Student: One arginine on this target lies beneath a phenylalanine from the binder, with acidic side chains gathered nearby. It belongs to a bacterial CdiA-CT RNase A domain-containing protein from Actinomycetes, possibly just one domain of it.

The target sequence is: MLAGKTPVLVHNSNCNLAQHEAAGGHAIARLVGKTDAELAARNIRYSSTFTDLAAAERATGGNLAANQGQVSQWLSGNGRRLVINGPMSAADGRVYERATQSILSPSGVTTVLQRNPSMPNGYHIVTSYPSP

The starting minibinder, 78 residues long, is: DEYEEMEELAIQLAQELFPDLVSDDDVSYHIEPFGDDDDGDIEYVATFTNTKKGSISFVVDYGDGEYDMEFTAQAKKE

Structure prediction before any mutation:
């Protein structure tokens, strides 16, 4: 992400979810490549998965790019966490609705950031998921 | 159970803090737990969406019989 210089649109400012997972995130372990049985087993109103790691990085990177101004503002403050929402491709994930036992297309992606001075960008991704 | 407690608290907080958003029938919600199981931490995102008025999301952080809430601003396009 470039701010205050020649702008460059970056679609994948956080392409490496493994780096965020190592810093304490859970997106890969919990939200990538899950089967319908695994989704149903979460026993929550909506459970979701990205189709694979590439889809997760694409959707999460797009969410960060779409919200880069909000992320920059948040980084200049002192709040611990930020929740951002943005669009995603319907092909990149799915949502299981428990009440109907049905698969829904996601309406978007939700990503939770946590301030982390040891990360290059000052935060790590705690979780990211297709949203109902 | 624990998920129902998350729902009840999230609904109570949304009704208290954002009554105009959640006061009518055009509201849906999602609770996404994300905390570490081995710490006993209960951390989740609550999102309430009103089709006419927009949406809000906030983090709830609950432990040792106490809770904290952190409201975070949403992008306008949401």
């Amino acid at each position: 992400m470039l701010a205050g210089k020649t702008p460059v649109l970056v679609h994948n400012s956080n392409c490496n979810l493994a780096q965020h997972e190592a810093a304490g995130g859970h997106a890969i372990a919990r939200l990538v490549g899950k089967t319908d049985a695994e989704l149903a087993a979460r026993n929550i109103r909506y459970s979701s998965t990205f189709t694979d790691l590439a889809a997760a990085e694409r959707a999460t990177g797009g969410n960060l790019a779409a919200n880069q101004g909000q992320v920059s503002q948040w980084l200049s403050g002192n709040g611990r966490r930020l929740v951002i929402n943005g669009p995603m491709s319907a092909a990149d994930g799915r949502v299981y609705e428990r009440a109907t036992q049905s698969i829904l297309s996601p309406s978007g992606v939700t990503t939770v950031l946590q301030r982390n001075p040891s990360m290059p960008n000052g935060y790590h991704i705690v979780t990211s998921y297709p949203s109902p | 159970d624990e998920y129902e407690e998350m729902e009840e608290l999230a609904i109570q907080l949304a009704q208290e803090l954002f009554p105009d958003l959640v006061s009518d029938d055009d509201v849906s919600y999602h609770i996404e737990p994300f905390g570490d199981d081995d710490d006993g931490d209960i951390e989740y995102v609550a999102t309430f969406t009103n089709t006419k008025k927009g949406s809000i999301s906030f983090v709830v952080d609950y432990g040792d019989g106490e809770y904290d809430m952190e409201f975070t601003a949403q992008a306008k396009k949401e």

What surrounds that arginine?

Tutor: It is target R81, on a strand near V83 and V112, and binder F34 and V59 lie against it. The site also includes the target's basic R30, R42, R45 and R80 and its aromatic Y46 and Y129. The binder meets these with a four-stranded sheet and its first helix. All structures and binding effects here are computed, judged from how a prediction model rates the interface, and none is measured. Each mutant is compared with the parent, the best design so far.

Student: What happens with Y3→D in the first helix, G63→V in strand 3 and T72→Q in strand 4?

Tutor: That mutant is a poorer predicted binder. Binder Y3 rests on target I44 and hydrogen-bonds to the R45 backbone, whereas D3 forms a salt bridge with target R42. Q72 keeps the threonine's bond to the target V83 backbone, and position 63 has no lasting contact either way. Hydrogen bonds to target R45 and R30 from binder Y29 and F34 disappear, but no single edit can be blamed.

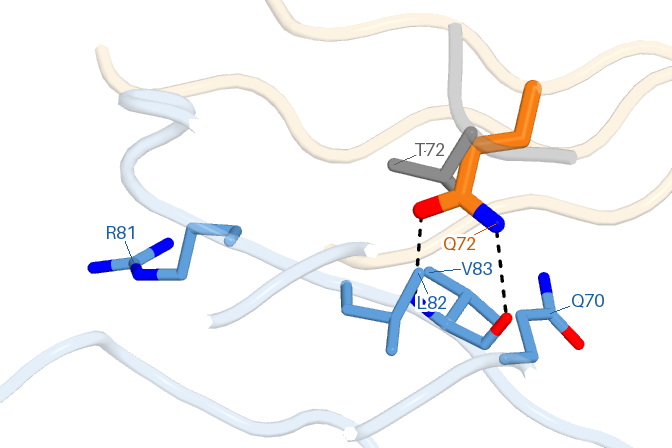
T72→Q near target R81, L82 and V83, with the old side chain gray, the new one orange and target residues blue. In every panel, a dashed line is a polar contact in that particular model; a bond that most other predictions lack is treated as absent in the text.

Student: And Y3→D alone?

Tutor: It is less likely to bind, by the model. D3 now only leans on target N43, and binder T72 loses its bond to the target V83 backbone. The small aspartate apparently fails to replace the ring's cover of target I44.

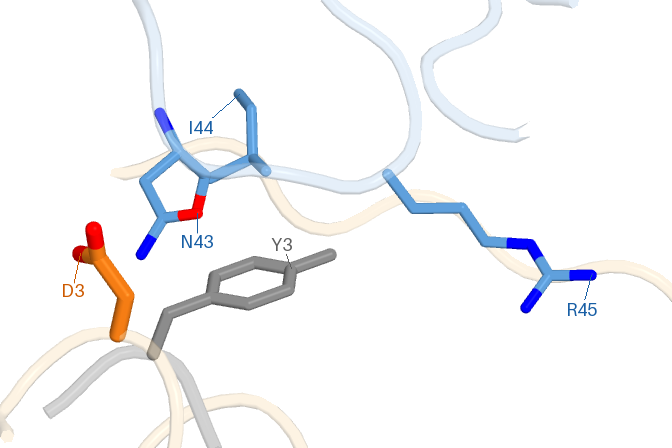
Y3→D with target N43, I44 and R45.

Student: Suppose Y3→D comes with S28→D and H30→Q, both in strand 1.

Tutor: This is a better predicted binder, and it becomes the parent. Binder S28 has no consistent partner, but D28 pairs with target R45 and hydrogen-bonds to Y46. H30 simply lies against target Y46 and P132, while the Q30 amide bonds to S131 and the P130 backbone, and its side chain touches Y46 and Y129. D3 reaches target R42. Since Y3→D alone is unfavorable, the strand edits probably supply the gain, though this mutant cannot divide it between them.

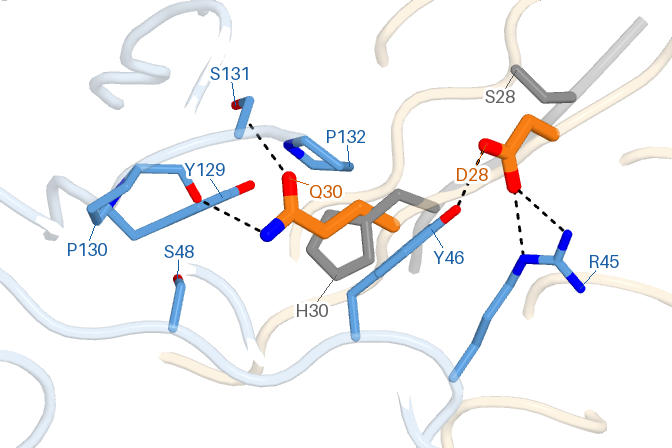
H30→Q and S28→D beside target R45, Y46, Y129, P130 and S131.

Student: From there, what about D3→P, Q30→E and V59→L, which is in strand 3?

Tutor: The mutant is far less likely to bind, by the model, and has no reliable placement on the target. Proline cannot keep D3's salt bridge to target R42, glutamate lacks the amide hydrogens Q30 can offer a backbone carbonyl, and leucine adds bulk by target R81. Any of these might contribute.

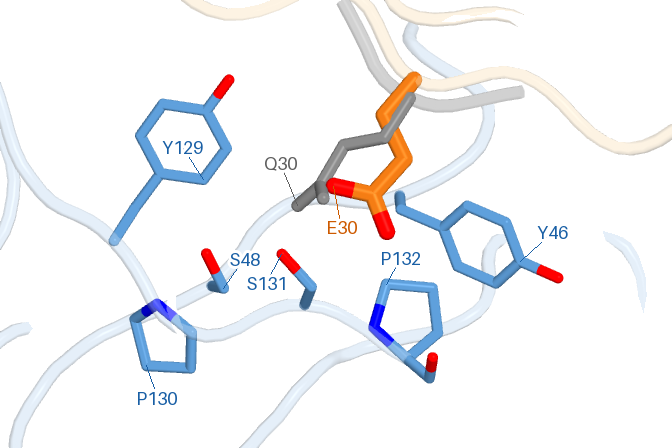
Q30→E laid onto the parent's pose, near target Y46, Y129, P130 and S131.

Student: How does M6→A in the first helix do?

Tutor: It gives a better predicted binder and is carried forward as the parent. Binder M6 touches target I44, and alanine gives that up. Meanwhile binder E2 gains a salt bridge to target R30, D3 nestles against R42, and E4 replaces D1 as the partner of target N43. Removing the long side chain may let the helix settle where its acids are better placed.

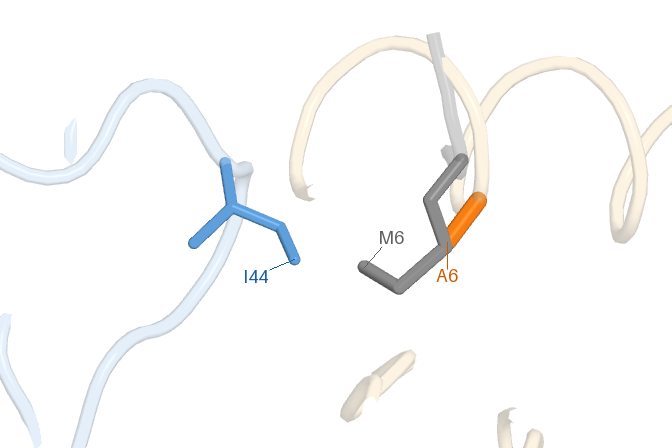
M6→A beside target I44.

Student: What does V59→I do by itself?

Tutor: By the model, binding becomes less likely. Both side chains touch target R81 and V83, but other links go: binder E2 to target R30, S57 to N85, and E70 to the R80 backbone, although E70 gains a salt bridge to R81. The extra carbon perhaps nudges a closely fitting sheet out of position.

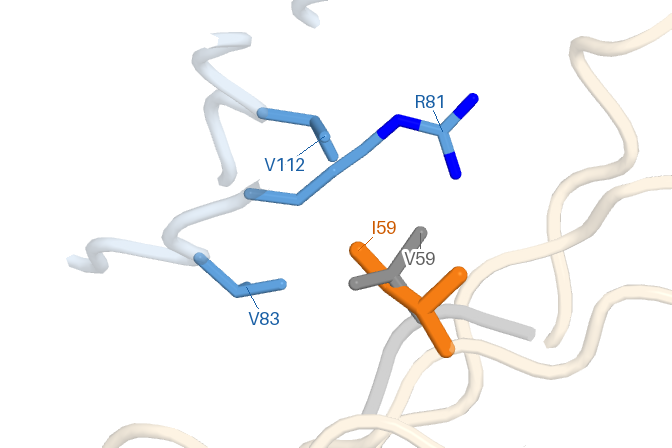
V59→I with target R81, V83 and V112.

Student: And D28→L in strand 1?

Tutor: A much poorer predicted binder results. Leucine rests on target P132, abandoning the aspartate's salt bridge to R45 and hydrogen bond to Y46. A hydrocarbon can make neither, which suggests these polar links matter greatly.

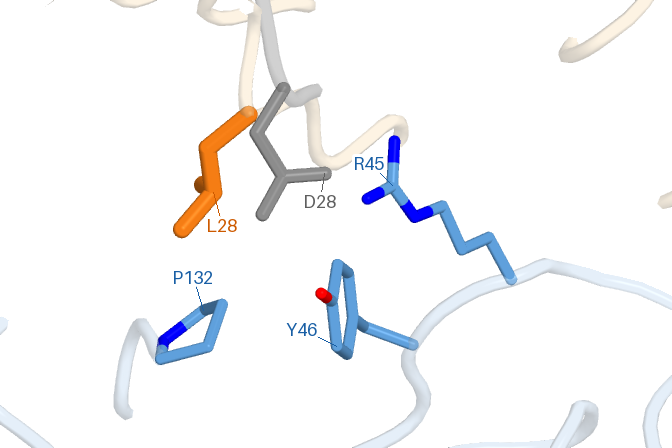
D28→L near target R45, Y46 and P132.

Student: What about S23→E in the second helix?

Tutor: The mutant is about as likely to bind as the parent, by the model, so the parent stays. Neither side chain holds on to the target, and the added charge seems to have no partner.

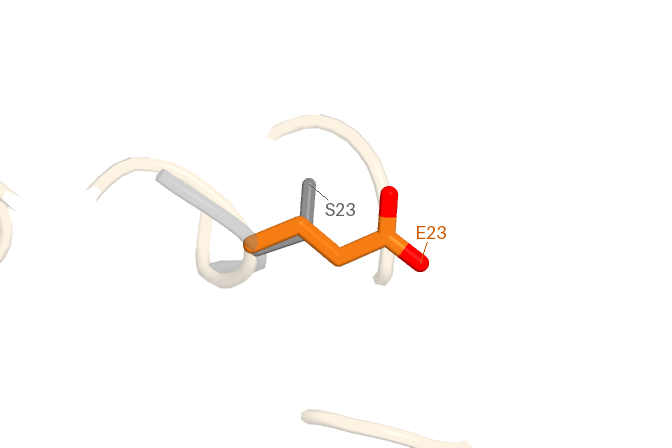
S23→E, with no target residue close enough to draw.

Student: Back in strand 1, how does E32→R fare?

Tutor: It is a far poorer predicted binder, with no dependable bound arrangement. Binder E32 lies against target L31 and Y129 and pairs with R42. Arginine would bring a longer, positive side chain toward that positive residue, so repulsion or crowding is plausible.

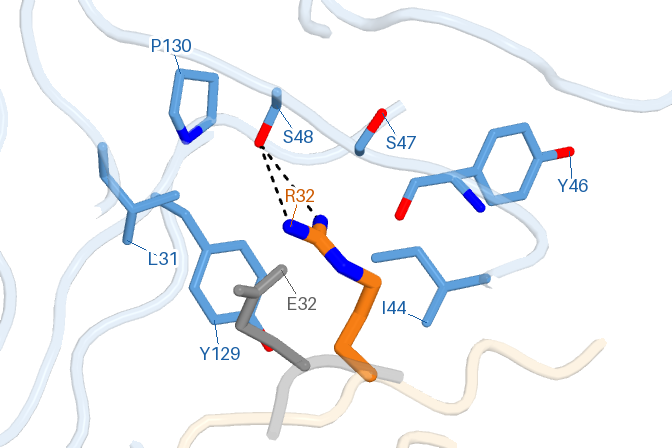
E32→R with target L31, Y46 and Y129.

Student: And E32→L?

Tutor: Predicted binding is essentially unchanged, and the parent is kept. Leucine loses the salt bridge to target R42 but still fits against L31 and Y129. That bridge therefore looks dispensable when the packing survives, and arginine's trouble more likely comes from what it adds.

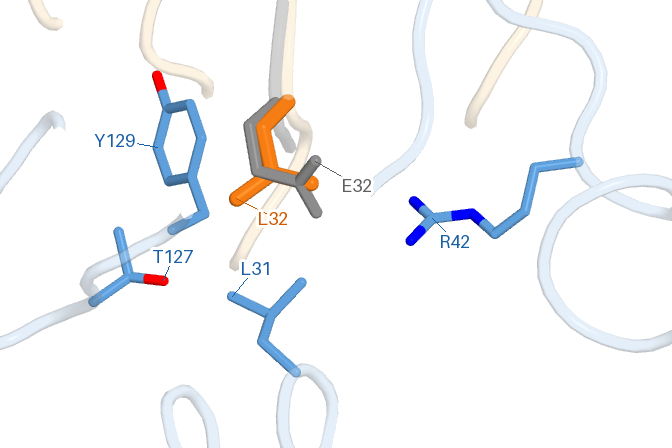
E32→L among target L31, R42, T127 and Y129.

Student: Take D3→P, V59→I and T72→L together.

Tutor: The model finds this mutant much less likely to bind. P3 only grazes target R42 and I44, losing the salt bridge, and I59 touches R81 but no longer V83. L72 reaches target R81, V83 and V112, yet the threonine's bond to the V83 backbone is gone, as are hydrogen-bond and charge links to target R80. The added nonpolar contact does not appear to compensate, though the edits' shares are unknown.

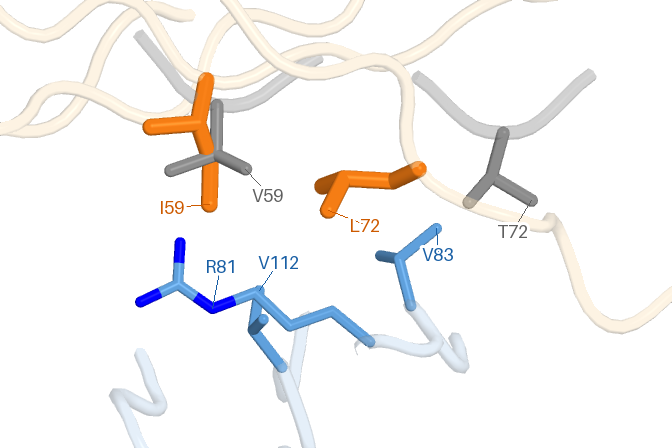
T72→L and V59→I near target R81, V83 and V112, with the parent laid onto the new pose.

Student: What of E4→A in the first helix, E43→R in strand 2 and F58→K in strand 3?

Tutor: Together they make a far poorer predicted binder, which the model cannot place with confidence. In the parent, E4 bonds to target N43, E43 pairs with target R81, and F58 just brushes V83. Reversing the charge beside R81 is a natural suspect, but lysine at 58 could also disturb the binder's own fold.

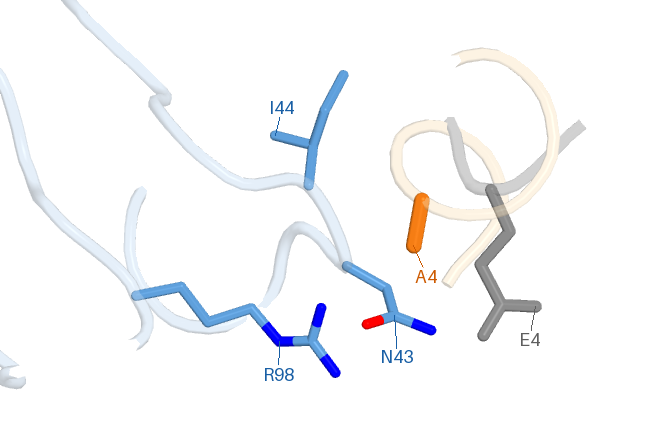
E4→A laid onto the parent's pose, near target N43, I44 and R98.

Student: How about Y29→D and E32→W in strand 1, with D61→Y in strand 3?

Tutor: Binding is far less likely, by the model, and the placement is uncertain. The edits remove Y29's ring from target R45 and the acids that pair with target R42 and R80. Tryptophan may also be too large where leucine fits, but nothing isolates that.

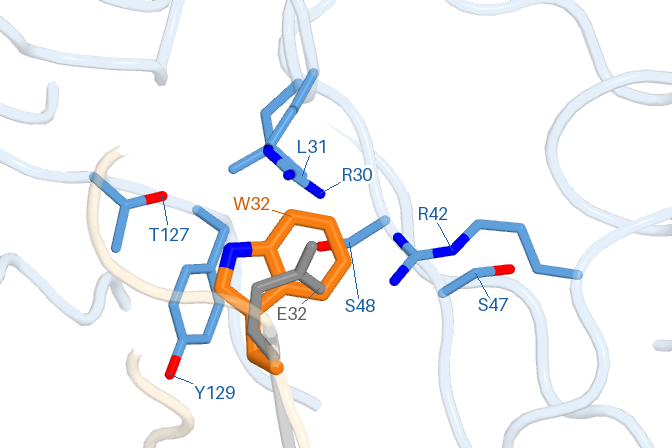
E32→W laid onto the parent's pose, among target R30, L31, R42 and Y129.

Student: And E32→L with D61→W and the loop edit F34→W?

Tutor: This is a much poorer predicted binder, again without a trustworthy bound structure. Since E32→L alone is tolerated, suspicion falls on the tryptophans. One enlarges the ring that sits against target R81, V126 and T127, and the other removes the charge facing target R80.

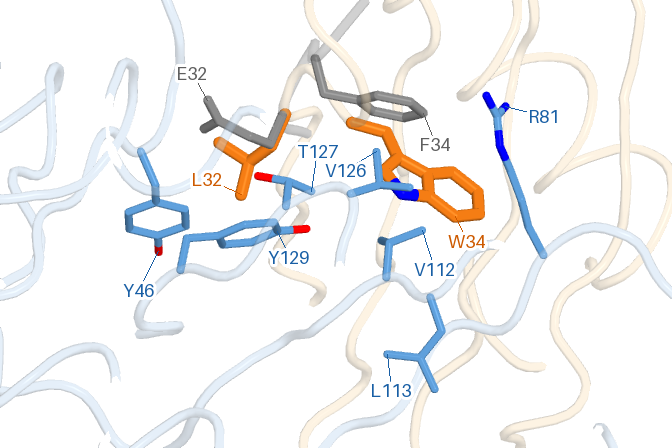
F34→W and E32→L laid onto the parent's pose, near target R81, V126, T127 and Y129.

Student: What follows from E2→V in the first helix, V59→I, and Q74→Y in strand 4?

Tutor: The mutant is less likely to bind, by the model. V2 cannot keep the salt bridge to target R30, Y74 drops the glutamine's bond to target N85, and binder D3 and E4 let go of target R42 and N43. I59 keeps the valine's partners. V59→I is already unfavorable alone, so the cost of the other edits is unclear.

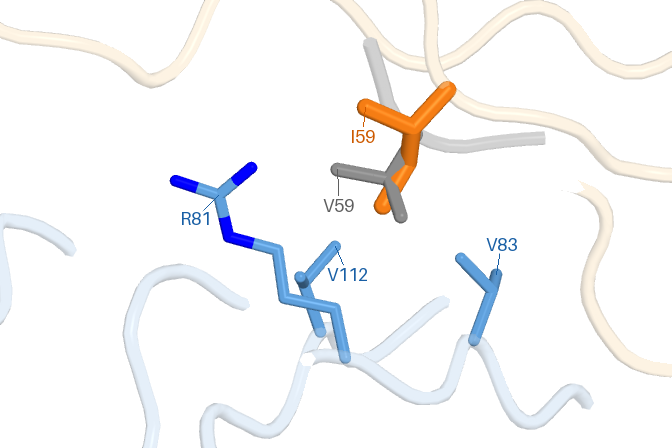
V59→I beside target R81, V83 and V112.

Student: What does D28→E do?

Tutor: It is about as good a predicted binder as the parent, which remains in place. Glutamate keeps the salt bridge to target R45 and the hydrogen bond to Y46. Set beside leucine, this suggests the acid matters more than its exact reach.

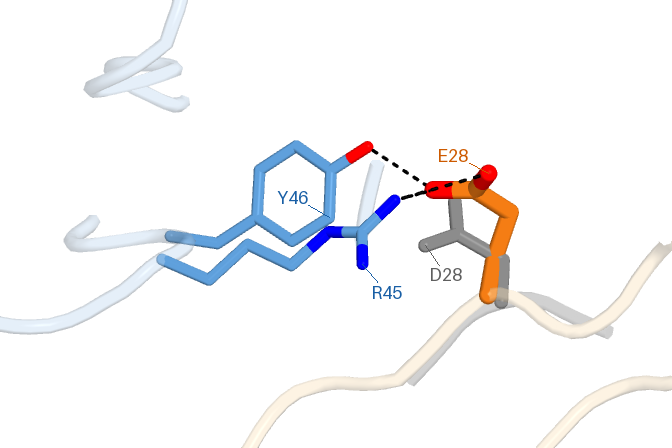
D28→E with target R45 and Y46.

Student: And S23→E with G35→E in the loop and T47→Q in strand 2?

Tutor: The model sees little change in the likelihood of binding, so these are not kept. E23 stays clear of the target. Before and after, position 35 only skims target H26 and R30, and position 47 skims N85 and T110. Binder T72 loses its bond to the target V83 backbone, with no evident net cost.

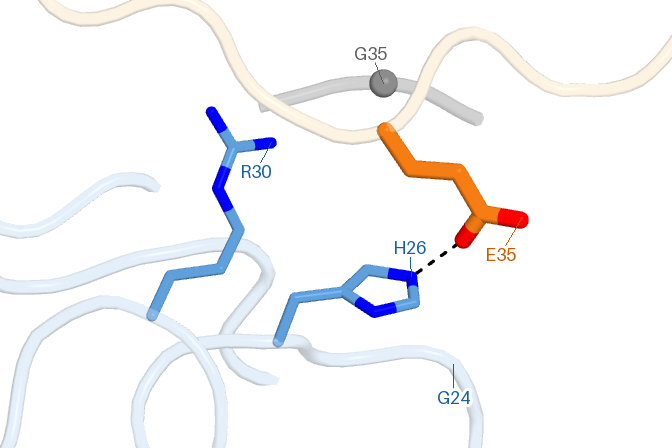
G35→E near target G24, H26 and R30.

Student: Which design comes out best overall?

Tutor: The one carrying Y3→D, M6→A, S28→D and H30→Q. It is a far better predicted binder than the start, and its modelled interface is confident.

Its sequence is: DEDEEAEELAIQLAQELFPDLVSDDDVDYQIEPFGDDDDGDIEYVATFTNTKKGSISFVVDYGDGEYDMEFTAQAKKE

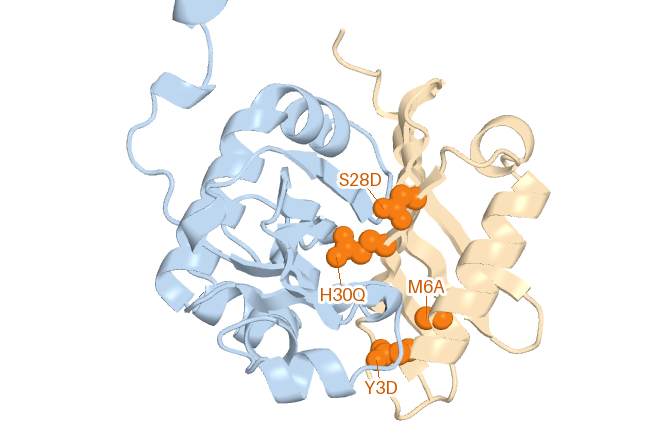
The whole final complex, with the target pale blue, the binder pale orange and side chains that differ from the start as orange spheres.

Student: So what does this target want from a binder?

Tutor: The predictions favor acids placed against its arginines, around a snug nonpolar center. The clearest case is aspartate or glutamate at binder position 28, facing target R45 and Y46. Position 32 takes glutamate or leucine against target L31 and Y129, position 59 prefers valine to isoleucine over target R81 and V83, and position 6 does better with alanine than methionine.

The best design also sets binder Q30 against target P130 and S131, F34 against R81, V126 and T127, and T72 and Q74 along target V83 and N85. Its E2, D3, E43 and D61 pair with target R30, R42, R81 and R80 respectively. These have less individual support, and D3 helps at most in combination.

The predictions argue against leucine at 28, arginine at 32 and extra bulk at 59. More tentatively, since those edits come in groups, they discourage proline at 3, a positive charge at 43, and larger aromatic side chains at 32, 34 and 61.